# Nanobody replacements at the surface of a bacterial response regulator

Glu63 places a negative charge at the centre of a mixed polar and hydrophobic site on the target, a response regulator from a bacterial two-component system. It shares a helix with Val66, Val67 and Gln70, flanked by a loop containing Pro57, Gly58 and Ile59 and another containing Ser71 and Ser72. A neighbouring helix presents acidic Glu36 and Glu40 alongside hydrophobic Ile39 and Leu43.

Target sequence (possibly one domain of the protein): MLARILIVEDHPDSREILRIQIERLGYGVIEARSGEEAIEKALAQNPDLIIMDLRLPGINGIEATVVLKQSSNTSHIPVIAHSASREENCKAEALKAGMVEFLPKPTPPKVFAEVLQRHLGMSTEGQYRRAGGN

Starting binder, a 119-residue nanobody: QVQLVESGGGLVQAGGSLRLSCAASGSIGSIFAMGWYRQAPGKQRELVATIVANGRINYADSVKGRFTISRDNAKNTVYLQMNSLKPEDTAVYYCRHLMMRGGIVFIYWGQGTQVTVSS

Co-folded model of the target and the binder:
């Protein structure tokens, strides 16, 4: 069964590039353009993983993640930060919000593939998340 | 259950002002965020302004300096003061609340109020 990745990115060109990259890795893609849309689609479409830009219109990626982790229907979904920010405080805030990884923009395709596999049940750390997190 | 009711829309000349209100009623849980969105004919719904429970505010670039979001938590009401209105602000304006109830997040939308700015 094809894992489905929710990508959250407000810039249309960047979102299209990310969609193509994730599809080339063999995953289905769900798209969102804001933190609120990310929550909507996580509830409605139950993605296996979320790639969350930290800077979004409306509620930001940190705020969206806090909501997702507080809601019993979505708290099991791993969330990966995807950010152009170099600030260490930004990474610390992302991890505190419950994100499982912090990926800089840009991230090489090999690193992207490895991180996704780690959190989609191909790693020991993600093994029970798929089976028990639902 | 939860109903959001917008008011304050209408027709106004360019350069004018309007104040929108959105009152929430019903089984109100913990409000995480309140906001205003708009949709012009033939366009996708877009953010105008958001206020988060902790007080953080974010505006669309197109409205910064002209629009002000505010809230009255006792009345579960969010406001949008719109100044220096332009014809491109013409849209249906929707309020939206993000609420947590019983450990579950809910997103509620109002029915919308029309704002029309004539040149």
């Amino acid at each position: 069964m094809l894992a489905r990745i929710l990508i959250v990115e407000d810039h249309p060109d960047s979102r299209e590039i990310l969609r193509i990259q994730i599809e080339r890795l063999g995953y289905g893609v769900i798209e969102a353009r804001s933190g609120e849309e990310a929550i909507e689609k996580a509830l409605a479409q139950n993605p296996d993983l979320i790639i969350m830009d930290l800077r979004l219109p409306g509620i930001n990626g940190i705020e969206a993640t806090v909501v997702l982790k507080q809601s019993s229907n979505t708290s099991h979904i791993p969330v990966i930060a995807h950010s152009a920010s170099r600030e260490e405080n930004c990474k610390a805030e992302a991890l505190k919000a419950g994100m499982v990884e912090f990926l800089p923009k840009p991230t090489p395709p090999k690193v992207f593939a490895e991180v996704l596999q780690r959190h989609l049940g191909m790693s020991t750390e993600g093994q029970y998340r798929r089976a028990g997190g639902n | 259950q939860v109903q959001l009711v917008e008011s304050g829309g209408g027709l106004v000349q360019a350069g004018g002002s309007l104040r929108l209100s959105c009152a929430a009623s019903g089984s109100i849980g913990s409000i995480f965020a309140m906001g205003w969105y708009r949709q012009a004919p033939g366009k996708q719904r877009e953010l105008v302004a958001t206020i988060v429970a902790n007080g953080r505010i974010n505006y669309a670039d197109s409205v910064k300096g002209r629009f002000t979001i505010s809230r009255d938590n006792a009345k579960n009401t969010v406001y949008l003061q719109m100044n220096s209105l332009k014809p491109e602000d013409t849209a249906v304006y929707y309020c939206r609340h993000l609420m947590m109830r019983g450990g579950i997040v809910f997103i509620y939308w109002g029915q919308g109020t029309q704002v029309t700015v004539s040149s």

Residues are numbered sequentially along each chain, not by an antibody scheme. All structures and binding effects described here are computed, and none is measured.

In the starting model, the binder's CDR2 faces target Gly58 and Glu63, Phe32 of CDR1 lies against Glu63 and Val67, and CDR3 spans the Ile39 helix and the Ser72 loop. Each candidate carries one or more binder replacements and is compared with the parent, the best design up to that point.

## 1. F32R/N58G

F32R/N58G underperforms the starting design in silico. In CDR1, the Phe32 ring rests against target Glu63 and Val67, whereas arginine gives up both contacts and hydrogen-bonds to Gln70. In CDR2, binder Asn58 hydrogen-bonds to the backbone of target Gly58, which the substituted glycine only grazes. Either the lost packing or the lost bond could be responsible, and the parent is retained.

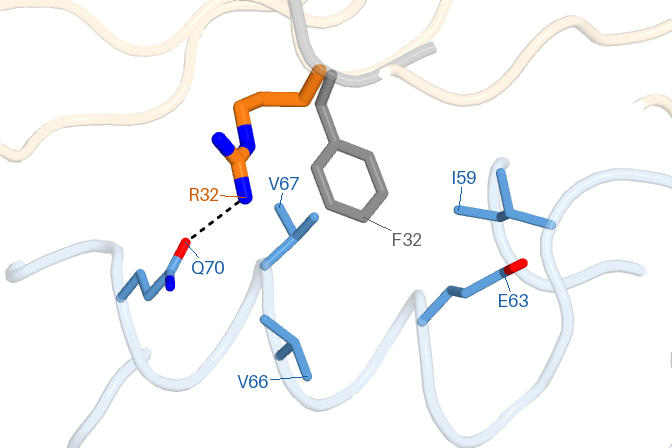
F32R near target Glu63, Val67 and Gln70, with the old side chain in gray, the new one in orange and target residues in blue. Each close-up shows one of several predicted models, with close polar atoms joined by dashes; only those that persist from model to model count as bonds in the text.

## 2. G103S/I107K

G103S/I107K is predicted to weaken binding greatly. Both positions lie in CDR3, where the parent's Gly103 forms a main-chain hydrogen bond with target Ser72 and Ile107 lies against Ile39 and Glu40. The candidate cannot be placed reliably on the target, so its contacts are unknown. Serine may restrict the loop, or lysine may suit Ile39 poorly despite the acid next to it. Neither replacement is kept.

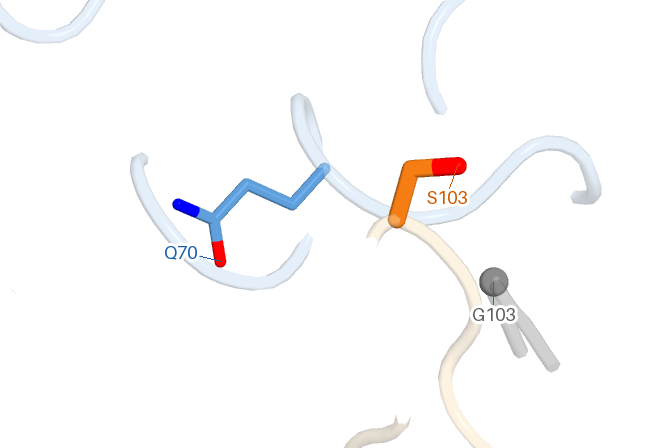
G103S beside target Gln70.

## 3. N58D

With N58D, the candidate outperforms the parent in silico. The CDR2 aspartate preserves the hydrogen bond that asparagine makes to the backbone of target Gly58, and it also fits closely against that residue. Glycine leaves its main chain accessible, and a short carboxylate is a good acceptor for a backbone NH, which may explain the gain. This candidate becomes the parent.

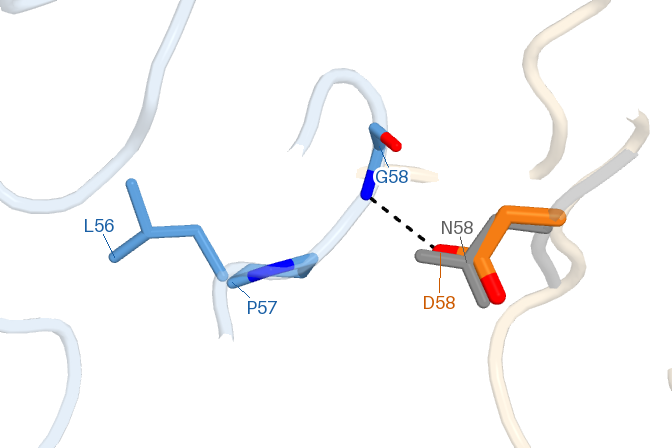
N58D at the target loop formed by Leu56, Pro57 and Gly58.

## 4. M100V

Binding is predicted to weaken with M100V. Met100, in CDR3, extends to target Gln70 and Ser71, while the shorter valine only brushes Gln70. In this parent, methionine's reach toward Ser71 may supply useful packing. Met100 stays.

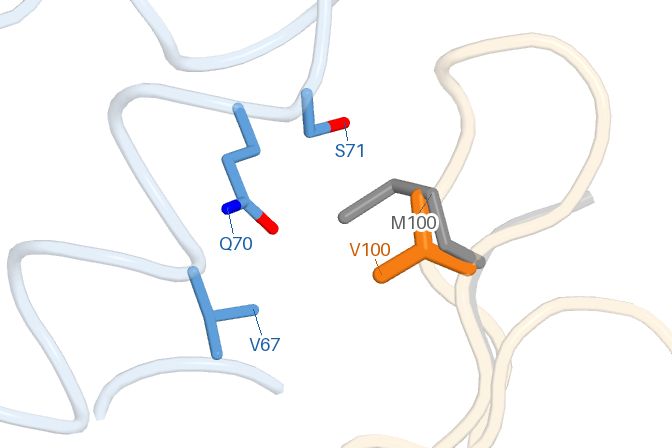
M100V facing target Val67, Gln70 and Ser71.

## 5. G103T

The G103T candidate underperforms in silico. Threonine preserves the backbone hydrogen bonding between this CDR3 position and target Ser72 and adds a bond through its side chain. Elsewhere, binder Gln44 gains contact with target Arg33 and binder Ile107 with Leu43, while binder Val52 parts from Glu63.

These contacts do not readily explain the result. The loop may prefer a conformation that glycine adopts more easily than a residue with a side chain. The parent is unchanged.

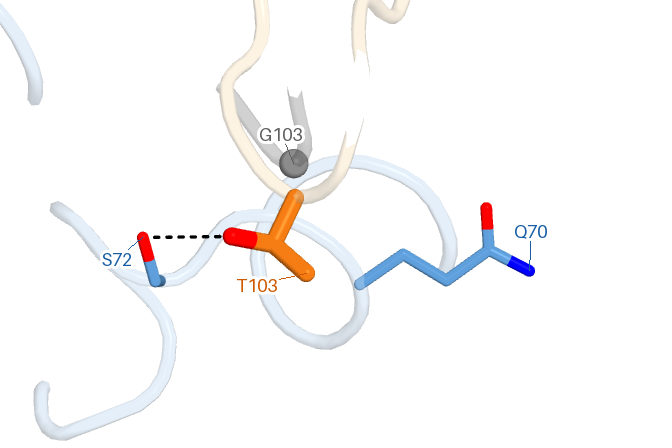
G103T with target Gln70 and Ser72.

## 6. A33V

A33V is predicted to weaken binding sharply. The small methyl group of Ala33, in CDR1, sits against target Ile59, and with valine the model finds no dependable binding arrangement. Since the replacement adds bulk without changing polarity, lack of room is a plausible cause. Alanine is retained.

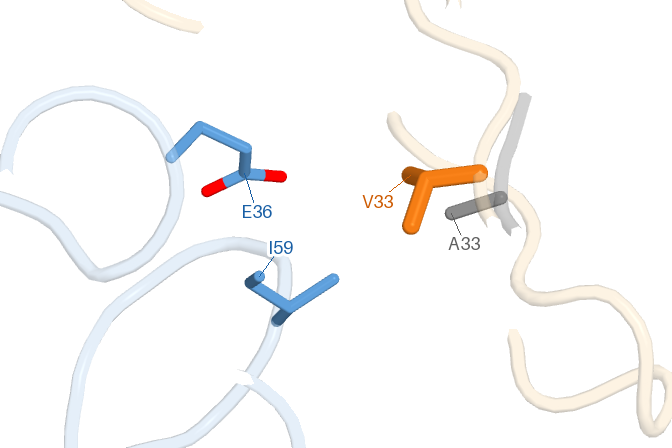
A33V near target Glu36 and Ile59.

## 7. I31V/N54T/I107F

Together, I31V/N54T/I107F outperform the parent in silico. Position 31 in CDR1 has no persistent target contact with either side chain, and position 54 in CDR2 goes from none to a glancing contact with target Glu63. In CDR3, Phe107 takes over the contacts of isoleucine with target Ile39 and Glu40. Binder Arg96 leaves Glu36 and forms its salt bridge with Glu40 instead, and framework Leu47 loses contact with target Gly58.

A broad aromatic ring may cover Ile39 and the aliphatic part of Glu40 more effectively, although the gain cannot be assigned to any single replacement. All three pass into the new parent.

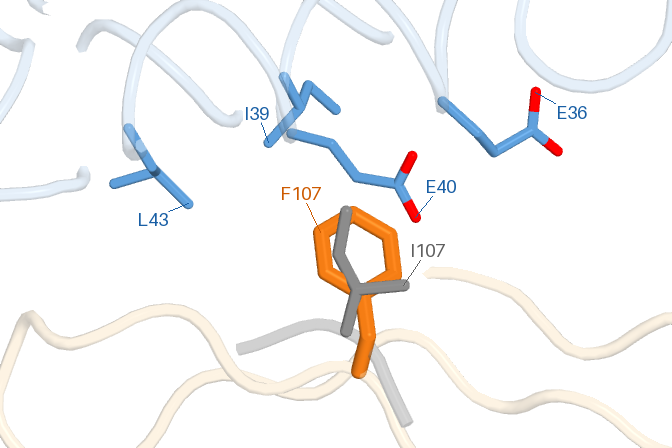
I107F against the target helix bearing Glu36, Ile39, Glu40 and Leu43.

## 8. D58L

A large predicted loss of binding follows D58L. Leucine still lies against target Gly58, but it cannot make aspartate's hydrogen bond to the backbone. Nearby in CDR2, binder Arg56 also loses its close packing with target Glu63. Set beside the asparagine and aspartate results, this suggests that the position needs a polar group and that shape alone is insufficient. Asp58 is kept.

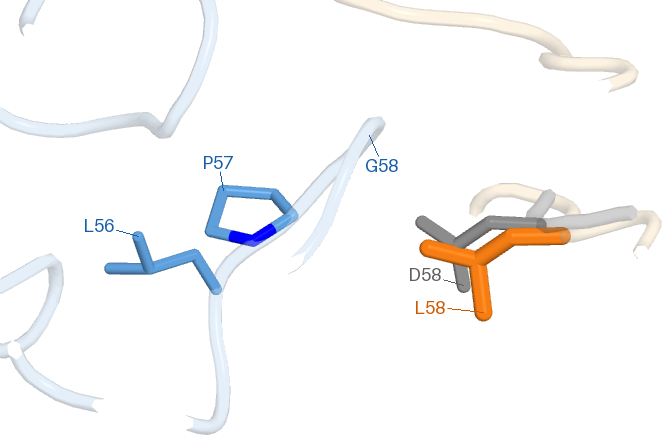
D58L beside target Leu56, Pro57 and Gly58.

## 9. A53N/I104E

A53N/I104E is predicted to strengthen binding. Position 53, in CDR2, makes no lasting target contact before or after. In CDR3, Ile104 only skims target Ser72 and Asn73, and glutamate has no regular partner. The other changes are indirect: binder Phe32 shifts from target Gln70 toward Glu63, and binder Met100 from Ser71 to Val67.

Polar residues may suit these apparently exposed positions, or the neighbouring side chains may settle better, but the contacts establish no cause. Both replacements are carried forward in the new parent.

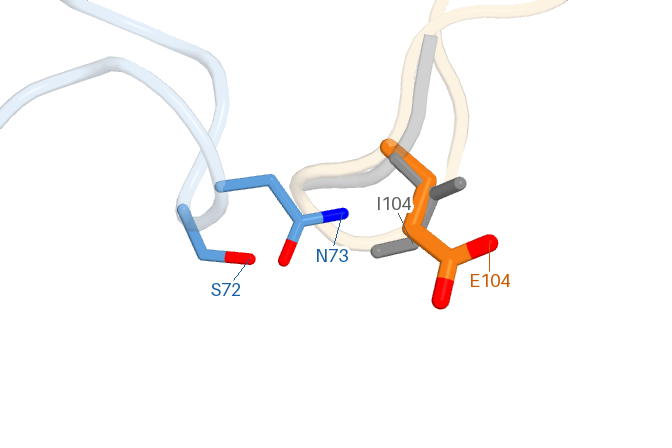
I104E near target Ser72 and Asn73.

## 10. T50G/T54V/G103Y

This candidate, T50G/T54V/G103Y, underperforms by a wide margin in silico. In CDR2, glycine removes the packing of Thr50 against target Gly58, and valine loses the faint contact of Thr54 with Glu63. Tyr103 in CDR3 keeps the backbone-to-backbone bond with target Ser72, but the other backbone hydrogen bonding there disappears.

Binder Tyr37 and Gln44 gain hydrogen bonds to target Glu36 and Arg33, respectively, and binder Val52 meets Ile59, while binder Arg56 no longer lies snugly against Glu63. The gains apparently fail to offset the disturbance to CDR2 and CDR3. All three replacements are discarded.

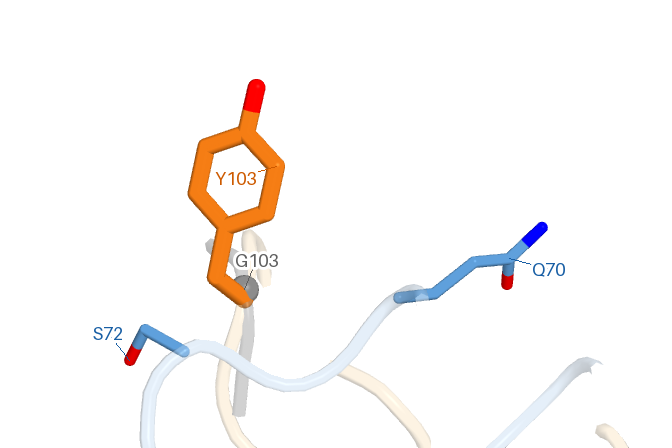
G103Y next to target Gln70 and Ser72.

## 11. M100V

On the current parent, M100V leaves predicted binding essentially unchanged. Met100 now lies against target Val67 and Gln70, and valine reaches both only lightly. Candidate 4 lost a contact with Ser71 that this parent already lacks, which may account for the different outcome. The effect of a replacement can thus depend on the rest of the binder. The parent stands.

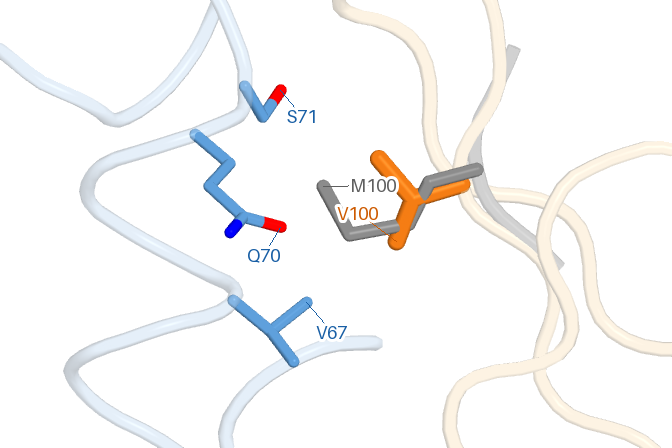
M100V with target Val67, Gln70 and Ser71.

## 12. I28V/S30G/M100I

I28V/S30G/M100I performs about as well as the parent in silico. The CDR1 positions 28 and 30 do not engage the target consistently in either design. Isoleucine at position 100 reproduces methionine's contacts with target Val67 and Gln70, consistent with this edge now accepting several aliphatic side chains. None of the replacements is adopted.

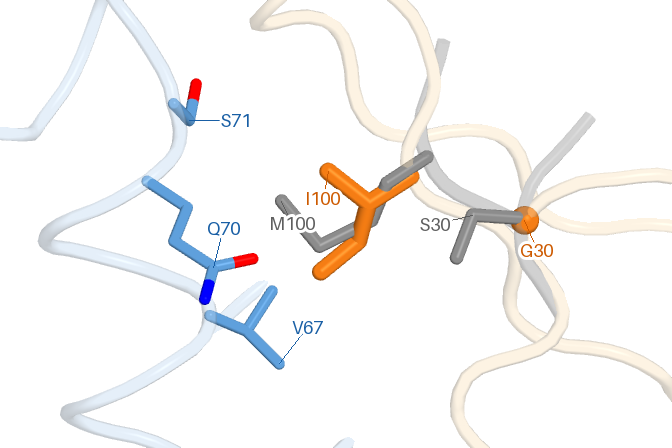
M100I and S30G, shown with target Val67, Gln70 and Ser71.

## 13. F32L/G103T

F32L/G103T is predicted to weaken binding substantially. Leucine in CDR1 keeps the contact with target Val67 but loses the one that the Phe32 ring makes with Glu63. Thr103 retains the main-chain bond to target Ser72 and again bonds through its side chain. Binder Met100 loses Val67, while binder Gln44 and Thr50 gain hydrogen bonds to target Arg33 and Glu36, respectively.

G103T alone carried a smaller penalty, so leucine probably adds to the loss, although that comparison involves an earlier parent. The candidate is set aside.

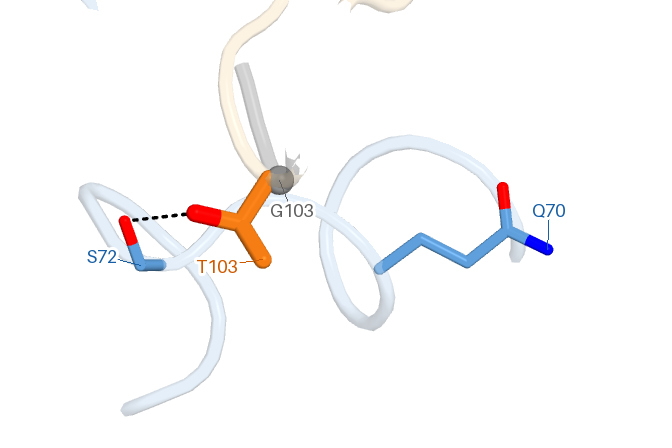
G103T alongside target Gln70 and Ser72.

## 14. F32Y/V52K

The pair F32Y/V52K strongly underperforms in silico. In the parent, Phe32 of CDR1 and Val52 of CDR2 both lie against target Glu63, with the ring also covering Val67. The candidate yields no trustworthy model of the complex. Lysine could in principle pair with Glu63, but it brings a long, charged side chain close to binder Arg56, and tyrosine adds a hydroxyl that needs space and a partner. Either might disrupt the fit, and the parent is kept.

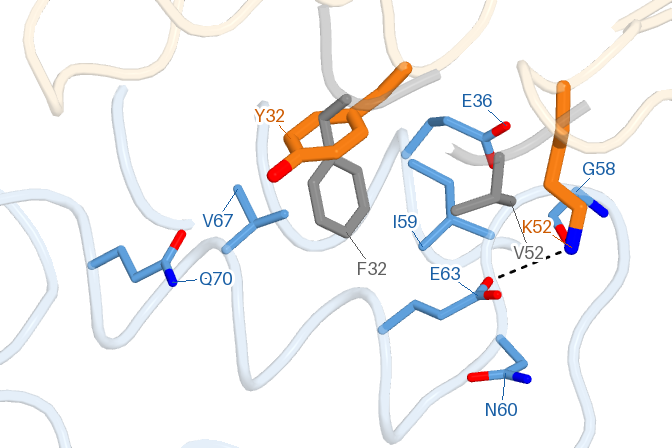
F32Y and V52K near target Gly58, Ile59, Asn60, Glu63 and Val67.

## 15. R56L

On its own, R56L is predicted to weaken binding severely. Arg56, in CDR2, hydrogen-bonds to the backbone of target Gly58, lies along Glu63 and forms a salt bridge with it. Leucine offers neither a charge nor a side-chain hydrogen-bond donor, and the candidate's position on the target is uncertain. Arginine therefore appears to anchor the binder by linking the target's loop and helix. It remains in place.

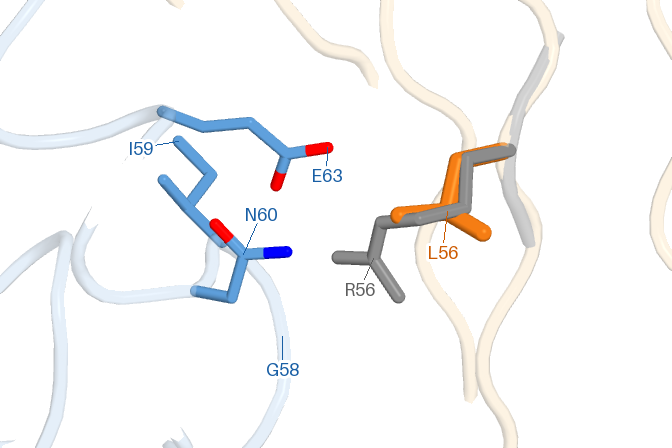
R56L, with the variant laid onto the parent's pose, near target Gly58, Ile59, Asn60 and Glu63.

## 16. G103R/V105D

In silico, G103R/V105D underperforms the parent. Arginine at CDR3 position 103 loses glycine's backbone bonding to target Ser72 and makes only marginal contact with Ser72 and Asn73. Val105 lies against target Leu43 and Val67, a hydrophobic surface ill suited to a carboxylate, and aspartate does not stay on the target. Binder Phe106 comes to rest against Ile39 and Leu43, which may partly compensate. Neither replacement is retained.

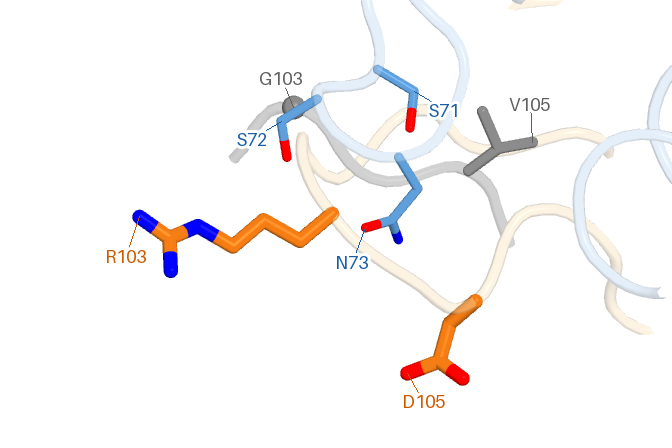
G103R and V105D, with the parent laid onto the new pose, near target Ser71, Ser72 and Asn73.

## 17. R56P/R96T

R56P/R96T brings a steep drop in predicted binding. It removes the salt bridges from CDR2 Arg56 to target Glu63 and from CDR3 Arg96 to Glu40, as well as the Arg56 bond to the target Gly58 backbone. Proline also constrains the main chain, and no reliable complex emerges. Given candidate 15, losing Arg56 could be sufficient, so the contribution of Arg96 is unresolved. The parent is unchanged.

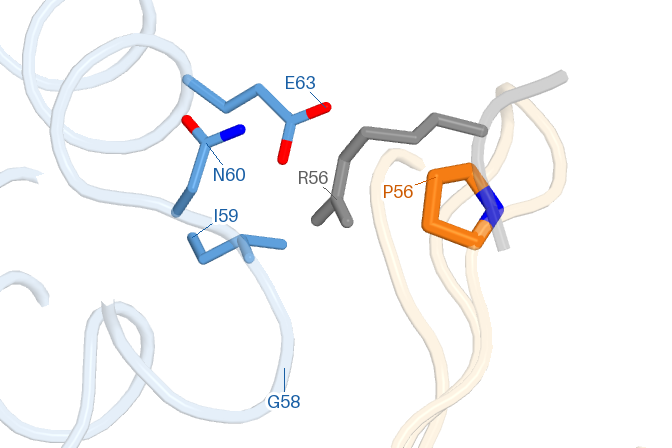
R56P near target Gly58, Ile59, Asn60 and Glu63.

## Final design and preferences of the site

The best design is candidate 9, which carries I31V/A53N/N54T/N58D/I104E/I107F. It far outperforms the starting nanobody in silico, and its interface is predicted with confidence.

Final sequence: QVQLVESGGGLVQAGGSLRLSCAASGSIGSVFAMGWYRQAPGKQRELVATIVNTGRIDYADSVKGRFTISRDNAKNTVYLQMNSLKPEDTAVYYCRHLMMRGGEVFFYWGQGTQVTVSS

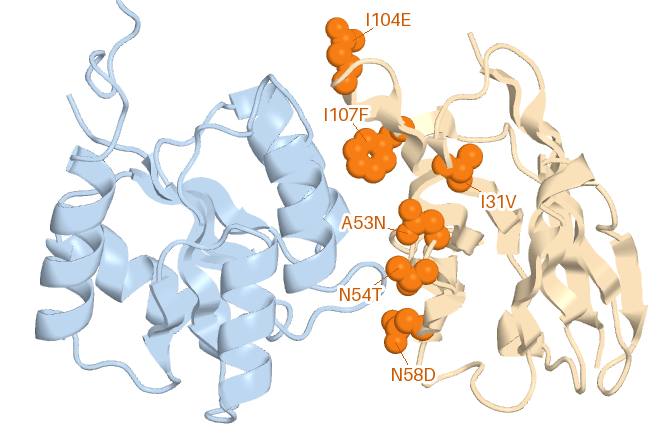
The final complex, with the target in pale blue, the binder in pale orange and side chains that differ from the start as orange spheres.

The predictions favor a polar anchor at target Gly58 and Glu63. Binder Arg56 links the two, and a short hydrogen-bonding side chain at binder position 58, preferably aspartate, engages the exposed backbone. Leucine at either position is strongly disfavored. Around this anchor, the models favor a small alanine at binder position 33, near target Ile59. They also support keeping Phe32 over Glu63 and Val67, Thr50 against Gly58 and Val52 against Glu63, though these were altered only in combinations.

Along CDR3, the predictions favor glycine at position 103 for main-chain pairing with target Ser72. The preferred design also places hydrophobic Val105 against Leu43 and Val67, aromatic Phe107 against Glu36, Ile39 and Glu40, and basic Arg96 opposite Glu40, although none of these was tested alone. In this design, position 100 appears to tolerate methionine, valine or isoleucine, and the peripheral positions 53 and 104 accept polar residues.

The models argue against added bulk at binder positions 33 and 103 and, more tentatively, against charges at the packing positions 32, 52, 105 and 107. They also discourage trading established contacts around target Glu63 for extra hydrogen bonds at the rim.